Scientist: The target is a SpoVT-AbrB domain-containing protein from Betaproteobacteria: MATLASLKLVAAKKPTNQPPVVQRRNKLSSKVFEQIQLAHAQSRGESYAPTKNKTVTSTGGERVVVTVPKRIKPWWFVAENGKCCIAIRYGAKVIELAKGKTAIEVANPDALIEALEAVNVAVLAGELDSQIEAVSGQLRSGFLK
The starting design is a 63-residue minibinder: YYEFSGYEYMQNPEALEIFKEYLEKKGLENLSKEKRILVMDKFWEVYEGGISKEELEEVVKSL

Folding the sequences together gives this model.
């Protein structure tokens, strides 16, 4: 089993079939979709607990694959004014959706889902490309300082 | 299969480039395989917003 850390890391890149801008759209869209699933589950009083596989070392030194819950934190929160708001995240950073605007205010659970769906449409249509590129650069800078 | 595994990470060239540059900046190119995997796992959690960068830095200090 080959892992990234056991390999000689170089500057070379494997060519992809998609431009970087499209890759970023798809990455964000997949996260928005997860938030939509989480919001649906919340509205029904259900849990949304997707799983992922993780490789661990057993006490005998054998590497085994276990299934663990995928941690998905809601992007919505109660603001200081008591209103429910959504912060759209790209990795660890919040996207500035418009100048000075870092959240979407919603009135109720149905509006929460509608807002997330509208964001997903906008993301895939390329309406947030410059905002996504900006936060991608901030993520890079944050690690390299 | 790992979302966080080498497969997902290798399919994210943006994050891979940043990780390699992070290791170079921190002087961590020569870590043992186990320590490199530990740092990689923590880096990815920070990149995805699961933990703070300070938690990654604490792991790096404890190497």
């Amino acid at each position: 089993m080959a892992t990234l850390a056991s390999l000689k890391l170089v500057a070379a890149k494997k060519p992809t079939n998609q431009p970087p801008v499209v890759q970023r759209r798809n990455k964000l869209s997949s996260k928005v979709f997860e938030q939509i699933q989480l919001a649906h589950a919340q509205s029904r009083g259900e849990s949304y607990a997707p799983t992922k596989n993780k490789t661990v070392t057993s006490t005998g030194g054998e590497r085994v694959v276990v299934t663990v819950p995928k941690r998905i934190k809601p992007w919505w929160f109660v603001a200081e004014n008591g209103k429910c708001c959504i912060a759209i995240r790209y990795g660890a950073k919040v996207i500035e959706l418009a100048k000075g605007k870092t959240a979407i205010e919603v009135a109720n659970p149905d509006a929460l889902i509608e807002a997330l769906e509208a964001v997903n449409v906008a993301v895939l249509a390329g309406e947030l490309d410059s905002q996504i590129e900006a936060v991608s650069g901030q993520l890079r800078s944050g690690f390299l300082k | 299969y790992y979302e966080f595994s080498g497969y997902e990470y290798m399919q994210n060239p943006e994050a891979l480039e940043i990780f390699k540059e992070y290791l170079e900046k921190k002087g961590l190119e020569n870590l043992s395989k186990e320590k490199r995997i530990l740092v990689m796992d923590k880096f990815w959690e920070v990149y995805e917003g699961g933990i703070s960068k300070e938690e990654l830095e604490e792991v790096v200090k404890s190497l």
How does it sit on the target?

Colleague: It has no placement we can trust. Every structure here, like every gain, loss or tie in binding, is computed rather than measured. Each candidate makes swaps in the best binder so far, the baseline, and is compared with it.

Scientist: Should K20F be avoided?

Colleague: Not necessarily; it's predicted to be neutral. A lysine in binder helix 2 becomes aromatic, but neither version docks reliably, so there are no contacts to interpret. The baseline stays.

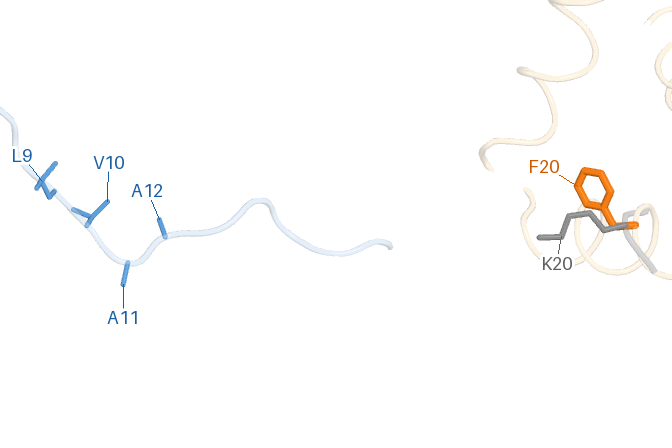
K20F near target L9, V10, A11 and A12, with the old side chain gray, the new one orange and target residues blue. Throughout, dashed lines are the polar contacts of just the one model drawn; the discussion ignores those that don't recur across predictions.

Scientist: E14Y/G49F: good idea or bad idea?

Colleague: Bad idea; predicted binding drops, so neither swap is kept. Binder helix 2 loses an acid and a loop loses a flexible glycine. With both placements uncertain, the cause is unclear.

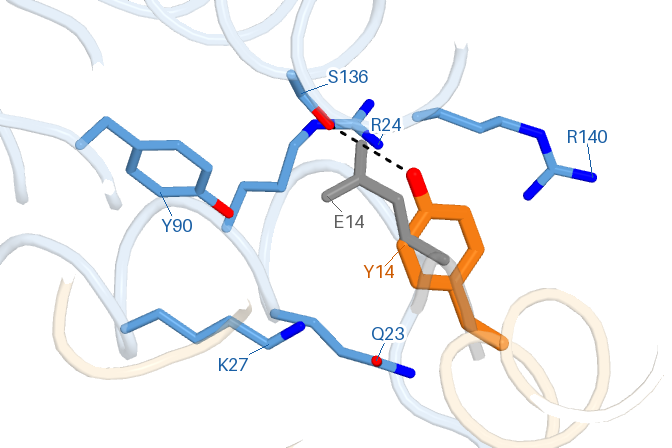
E14Y with target residues including R24, K27 and R140.

Scientist: Is I51T expected to keep, gain or lose binding?

Colleague: It's expected to gain, and becomes the baseline. The binder now settles into a defined pose, although T51, in a loop, makes no lasting target contact. A smaller, polar side chain may suit that loop, but the contacts don't explain the gain.

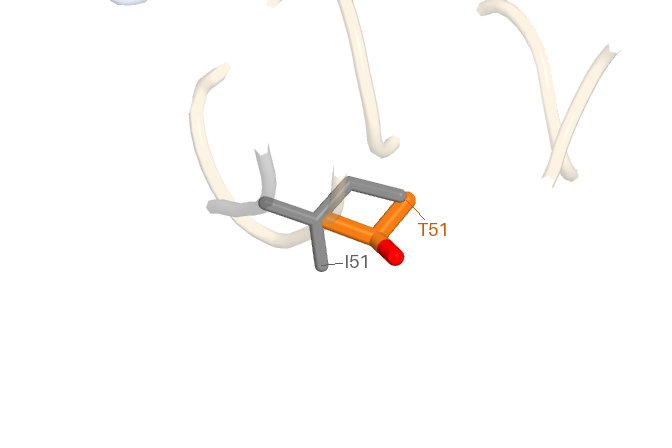
I51T, with no target residue close enough to draw.

Scientist: What's the effect of F4L?

Colleague: Neutral, as modelled, so the I51T baseline stands. F4, on the binder's first strand, rests against target T55. Leucine lets that contact go, which suggests it contributes little.

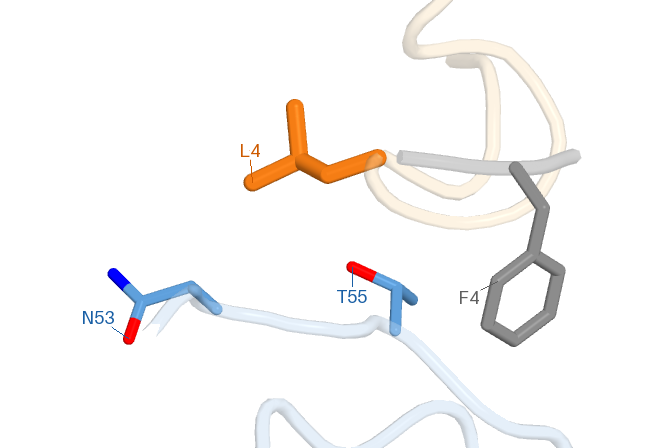
F4L near target N53 and T55, with the old binder laid onto the new pose.

Scientist: Is binding impaired by Y9E/F43H?

Colleague: Yes, severely in the prediction, and the pose becomes unreliable. Binder Y9, in helix 1, has no steady partner on the target, while F43, in helix 3, lies against target F143. The more polar histidine may suit that greasy ring poorly, though either swap could be responsible.

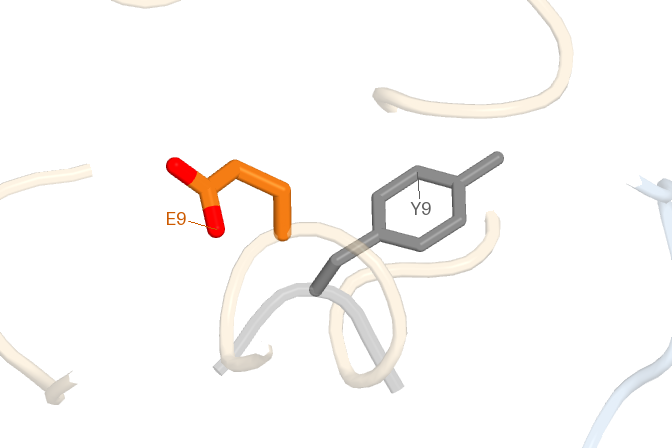
Y9E, with no target residue near enough to show.

Scientist: Should E21Q/Y47V/G49V be avoided?

Colleague: Yes, computed binding drops sharply, leaving no clear pose. In the baseline, binder E21 forms a salt bridge with target R140 and touches L144. Binder Y47, in helix 3, packs against target L139 and F143 and shares a backbone hydrogen bond with A92, which binder G49 grazes. Losing the charge, losing the ring or stiffening the loop could each hurt.

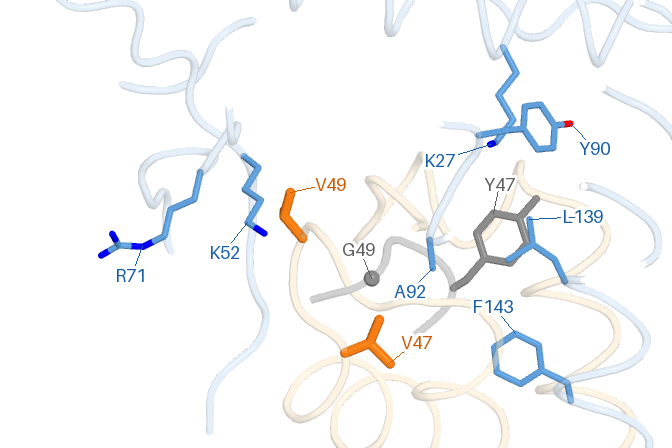
Y47V/G49V laid onto the earlier pose, with target residues including A92, L139 and F143.

Scientist: Is F4E/I18Q a good idea or a bad one?

Colleague: A very bad one for predicted binding, with no dependable docking. Binder F4 meets target T55, and I18, in helix 2, nestles against target R140 and F143. Since F4L is tolerated, I suspect the polar glutamine at 18, but a charge at 4 could matter too.

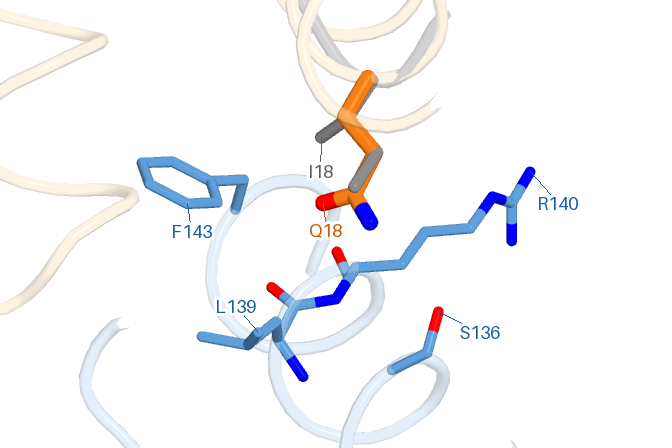
I18Q laid onto the earlier pose, beside target S136, L139, R140 and F143.

Scientist: Would P13Y keep, gain or lose binding?

Colleague: It's predicted to keep it, and the baseline stays. Binder P13, early in helix 2, only brushes target Q23. The pose shifts and tyrosine finds no steady contact, so the larger ring seems to add nothing.

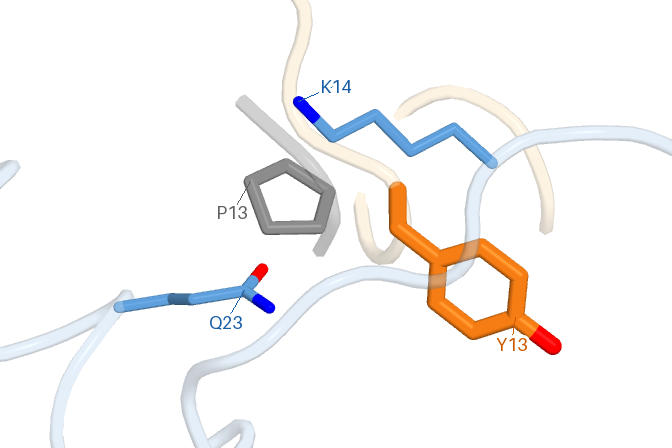
P13Y with target K14 and Q23.

Scientist: What does E21Y/E48T do?

Colleague: Negative. Predicted binding falls steeply and the pose is uncertain. Tyrosine cannot replace binder E21's salt bridge to target R140, while binder E48, in helix 3, only skims target K31, G91 and A92. Both candidates that remove E21 fare badly, suggesting its charge matters, though neither isolates it.

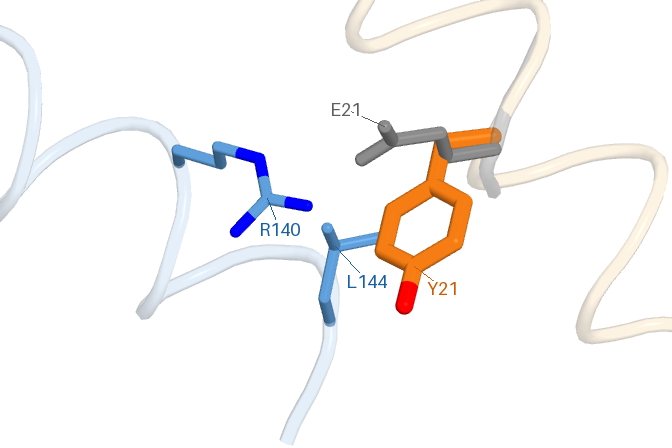
E21Y laid onto the earlier pose, beside target R140 and L144.

Scientist: Does L38K impair binding?

Colleague: No, modelled binding is preserved, and the baseline is unchanged. The pose moves, but neither side chain at this spot in binder helix 3 holds onto the target, which may be why a charge is tolerated.

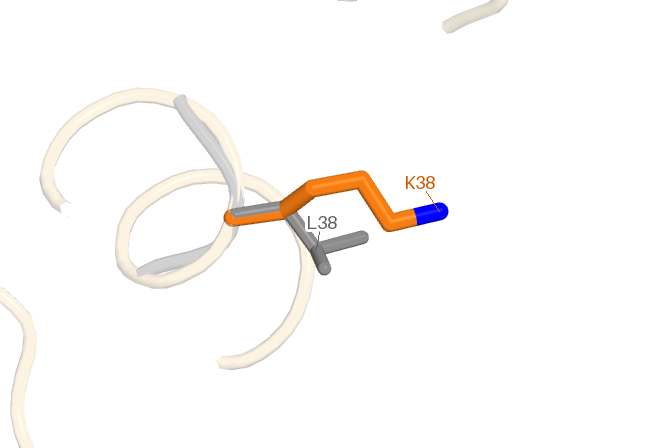
L38K, with the old binder laid onto the new pose and no target residue in drawing range.

Scientist: Should I avoid M10Y/I18R/F43Y?

Colleague: Yes, predicted binding is far worse, with no settled pose. Binder M10, in helix 1, has no stable target contact, but I18 and F43 both press on target F143. Arginine would bring positive charge near target R140, and tyrosine adds a hydroxyl to a nonpolar contact. Either is a plausible cause.

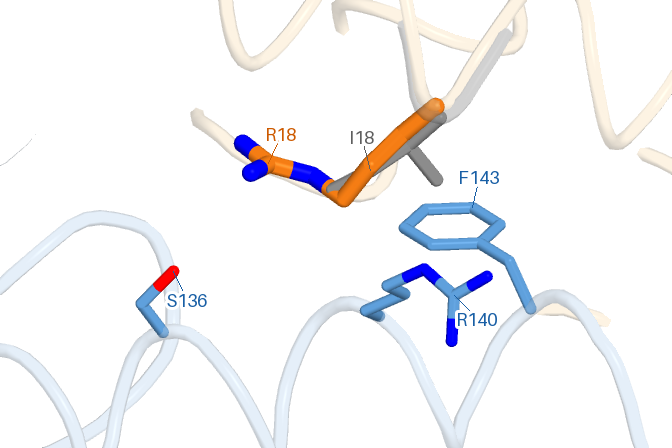
I18R laid onto the earlier pose, near target S136, R140 and F143.

Scientist: E3D/I18Y/Y47M: good or bad for binding?

Colleague: Bad; the computed loss is large and the placement doubtful. Aspartate shortens the acid on the binder's strand that pairs with target K52. Tyrosine may crowd target R140 and F143, and methionine removes the ring lying against target L139 and F143. Their effects can't be separated.

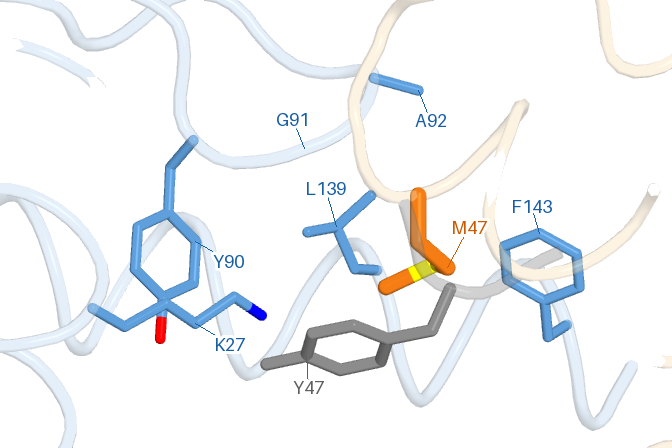
Y47M with target residues including K27, A92, L139 and F143.

Scientist: Do you expect E34F/F43L to keep, gain or lose binding?

Colleague: It's expected to lose binding, along with a reliable pose. Both swaps lie in binder helix 3, where E34 has no steady target contact. Leucine stays hydrophobic but may cover target F143 less well than binder F43 does, although E34F could share the blame.

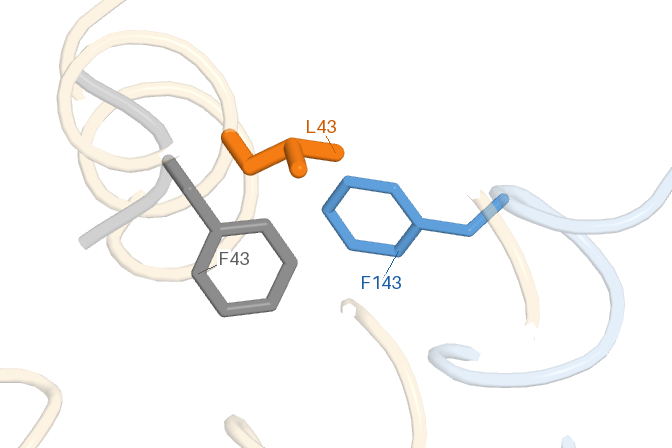
F43L beside target F143.

Scientist: What's the effect of E3W/N12D?

Colleague: Positive. The predicted gain is large, making this the baseline. In a binder loop, D12 keeps asparagine's packing against target K27 and adds a salt bridge to it. Binder W3 gives up the packing and salt bridge with target K52 and only grazes T55 and V56. As the pose shifts, binder E8 settles against target K52, and binder E14 moves its salt bridge from target R24 to K27. The new charge pairing may help, but neither swap can claim the credit alone.

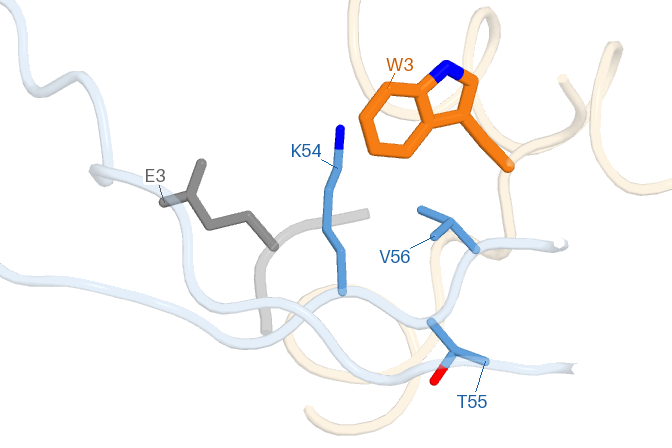
E3W near target K54, T55 and V56, with the old binder laid onto the new pose.

Scientist: Is binding impaired by D12N/L16Q/K53F?

Colleague: Not at all; it's predicted to improve, and all three swaps enter the baseline. In binder helix 4, K53 touches target G142 and hydrogen-bonds to its backbone, whereas F53 spreads across target A92, K93, G142 and F143. The restored binder N12 loses hold of target K27, and position 16, in helix 2, has no steady contact either way.

The pose shifts again. Binder E14 returns its salt bridge to target R24, binder D41 pairs with target K54, and binder E8 leaves target K52. Binder K42 also nears the like-charged target R71. The broader packing plausibly outweighs the costs, though the swaps arrive together.

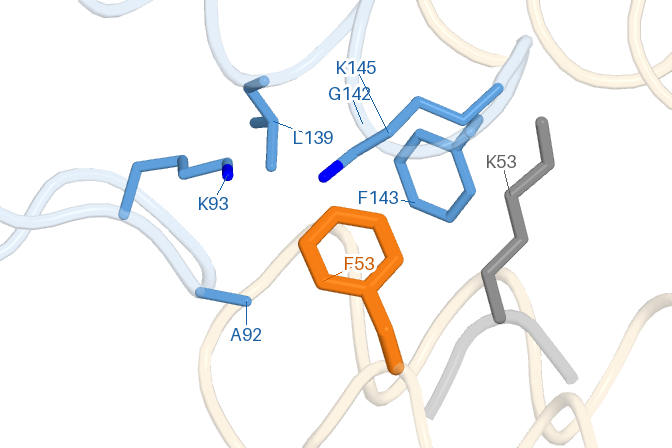
K53F with target residues including A92, K93, G142 and F143.

Scientist: Should F53L be avoided?

Colleague: Yes, predicted binding drops steeply, so F53 stays. Leucine keeps target F143 but no longer reaches A92, K93 or G142. In the shifted pose, binder D41 and E45 lose their salt bridges to target K54 and R71. Binder E8 gains bridges to target K31 and K70 but approaches the like-charged target E34. This lone swap suggests that position 53 needs the ring's size and shape as well as its greasiness.

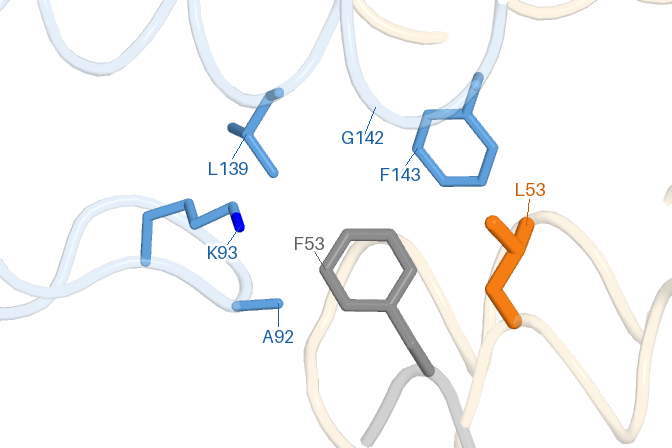
F53L with target A92, K93, L139, G142 and F143.

Scientist: F4P/Y22R: good idea or bad idea?

Colleague: Bad idea; modelled binding is far weaker, with no trustworthy pose. Binder F4 now just brushes target T55, but proline could distort its strand. Binder Y22, in helix 2, leans on target F143, where arginine would replace a ring with a charge. Either could explain the loss.

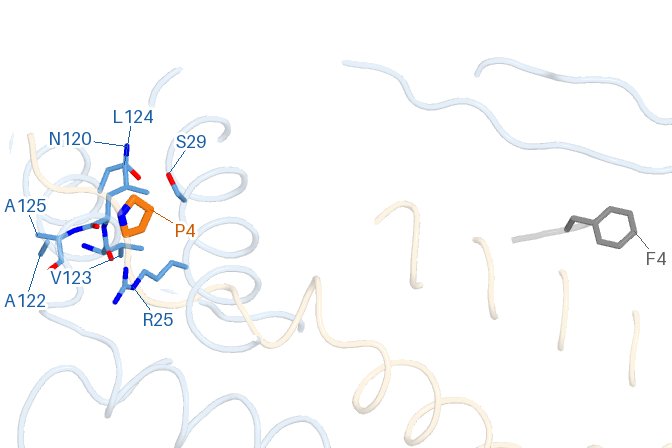
F4P laid onto the earlier pose, with target residues including R25, S29, V123 and L124.

Scientist: Is Y47F likely to keep, gain or lose binding?

Colleague: It's predicted to keep it, so the baseline retains Y47. Both rings lie against target K27, L139 and F143, and the backbone at binder 47 still hydrogen-bonds to K27. Binder E48 gains a salt bridge to target K52 without evident benefit. The hydroxyl appears dispensable.

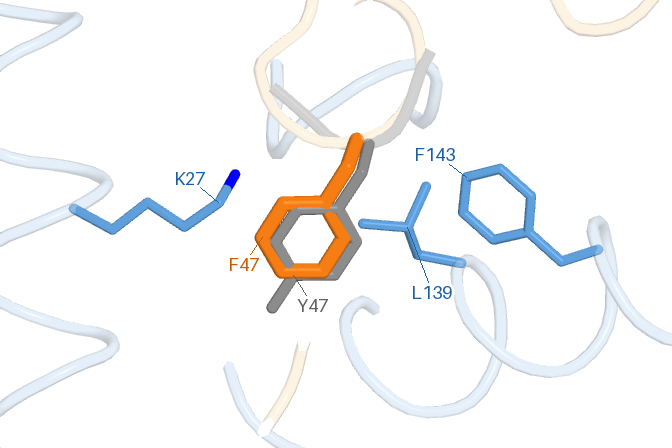
Y47F with target K27, L139 and F143.

Scientist: Which design comes out best overall?

Colleague: The one carrying E3W/L16Q/I51T/K53F, predicted to bind far better than the start and with a well-defined interface: YYWFSGYEYMQNPEAQEIFKEYLEKKGLENLSKEKRILVMDKFWEVYEGGTSFEELEEVVKSL

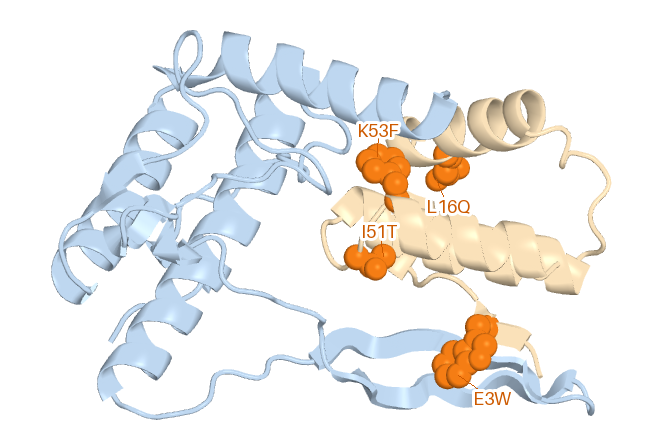
The whole final complex, with the target pale blue, the binder pale orange and the side chains that differ from the start as orange spheres.

Scientist: So what does this target want from a binder?

Colleague: The predictions favor a hydrophobic cradle around target F143, built from binder I18, Y22, F43, V46, Y47, F53 and L56. The clearest preference is phenylalanine over leucine at 53, while either tyrosine or phenylalanine serves at 47.

Around that core, they favor acids facing the target's basic residues. Binder E14, E21, D41 and E48 pair with target R24, R140, K54 and K31 respectively, and binder E45 and E55 with target R71. Threonine is favored over isoleucine at binder 51, where it hydrogen-bonds to target R71 in the final pose.

They argue against shrinking binder F53. Less certainly, because those swaps come in groups, they also disfavor polar or bulky replacements for I18, removing E21's charge, changing F43, or giving up the rings at 22 and 47.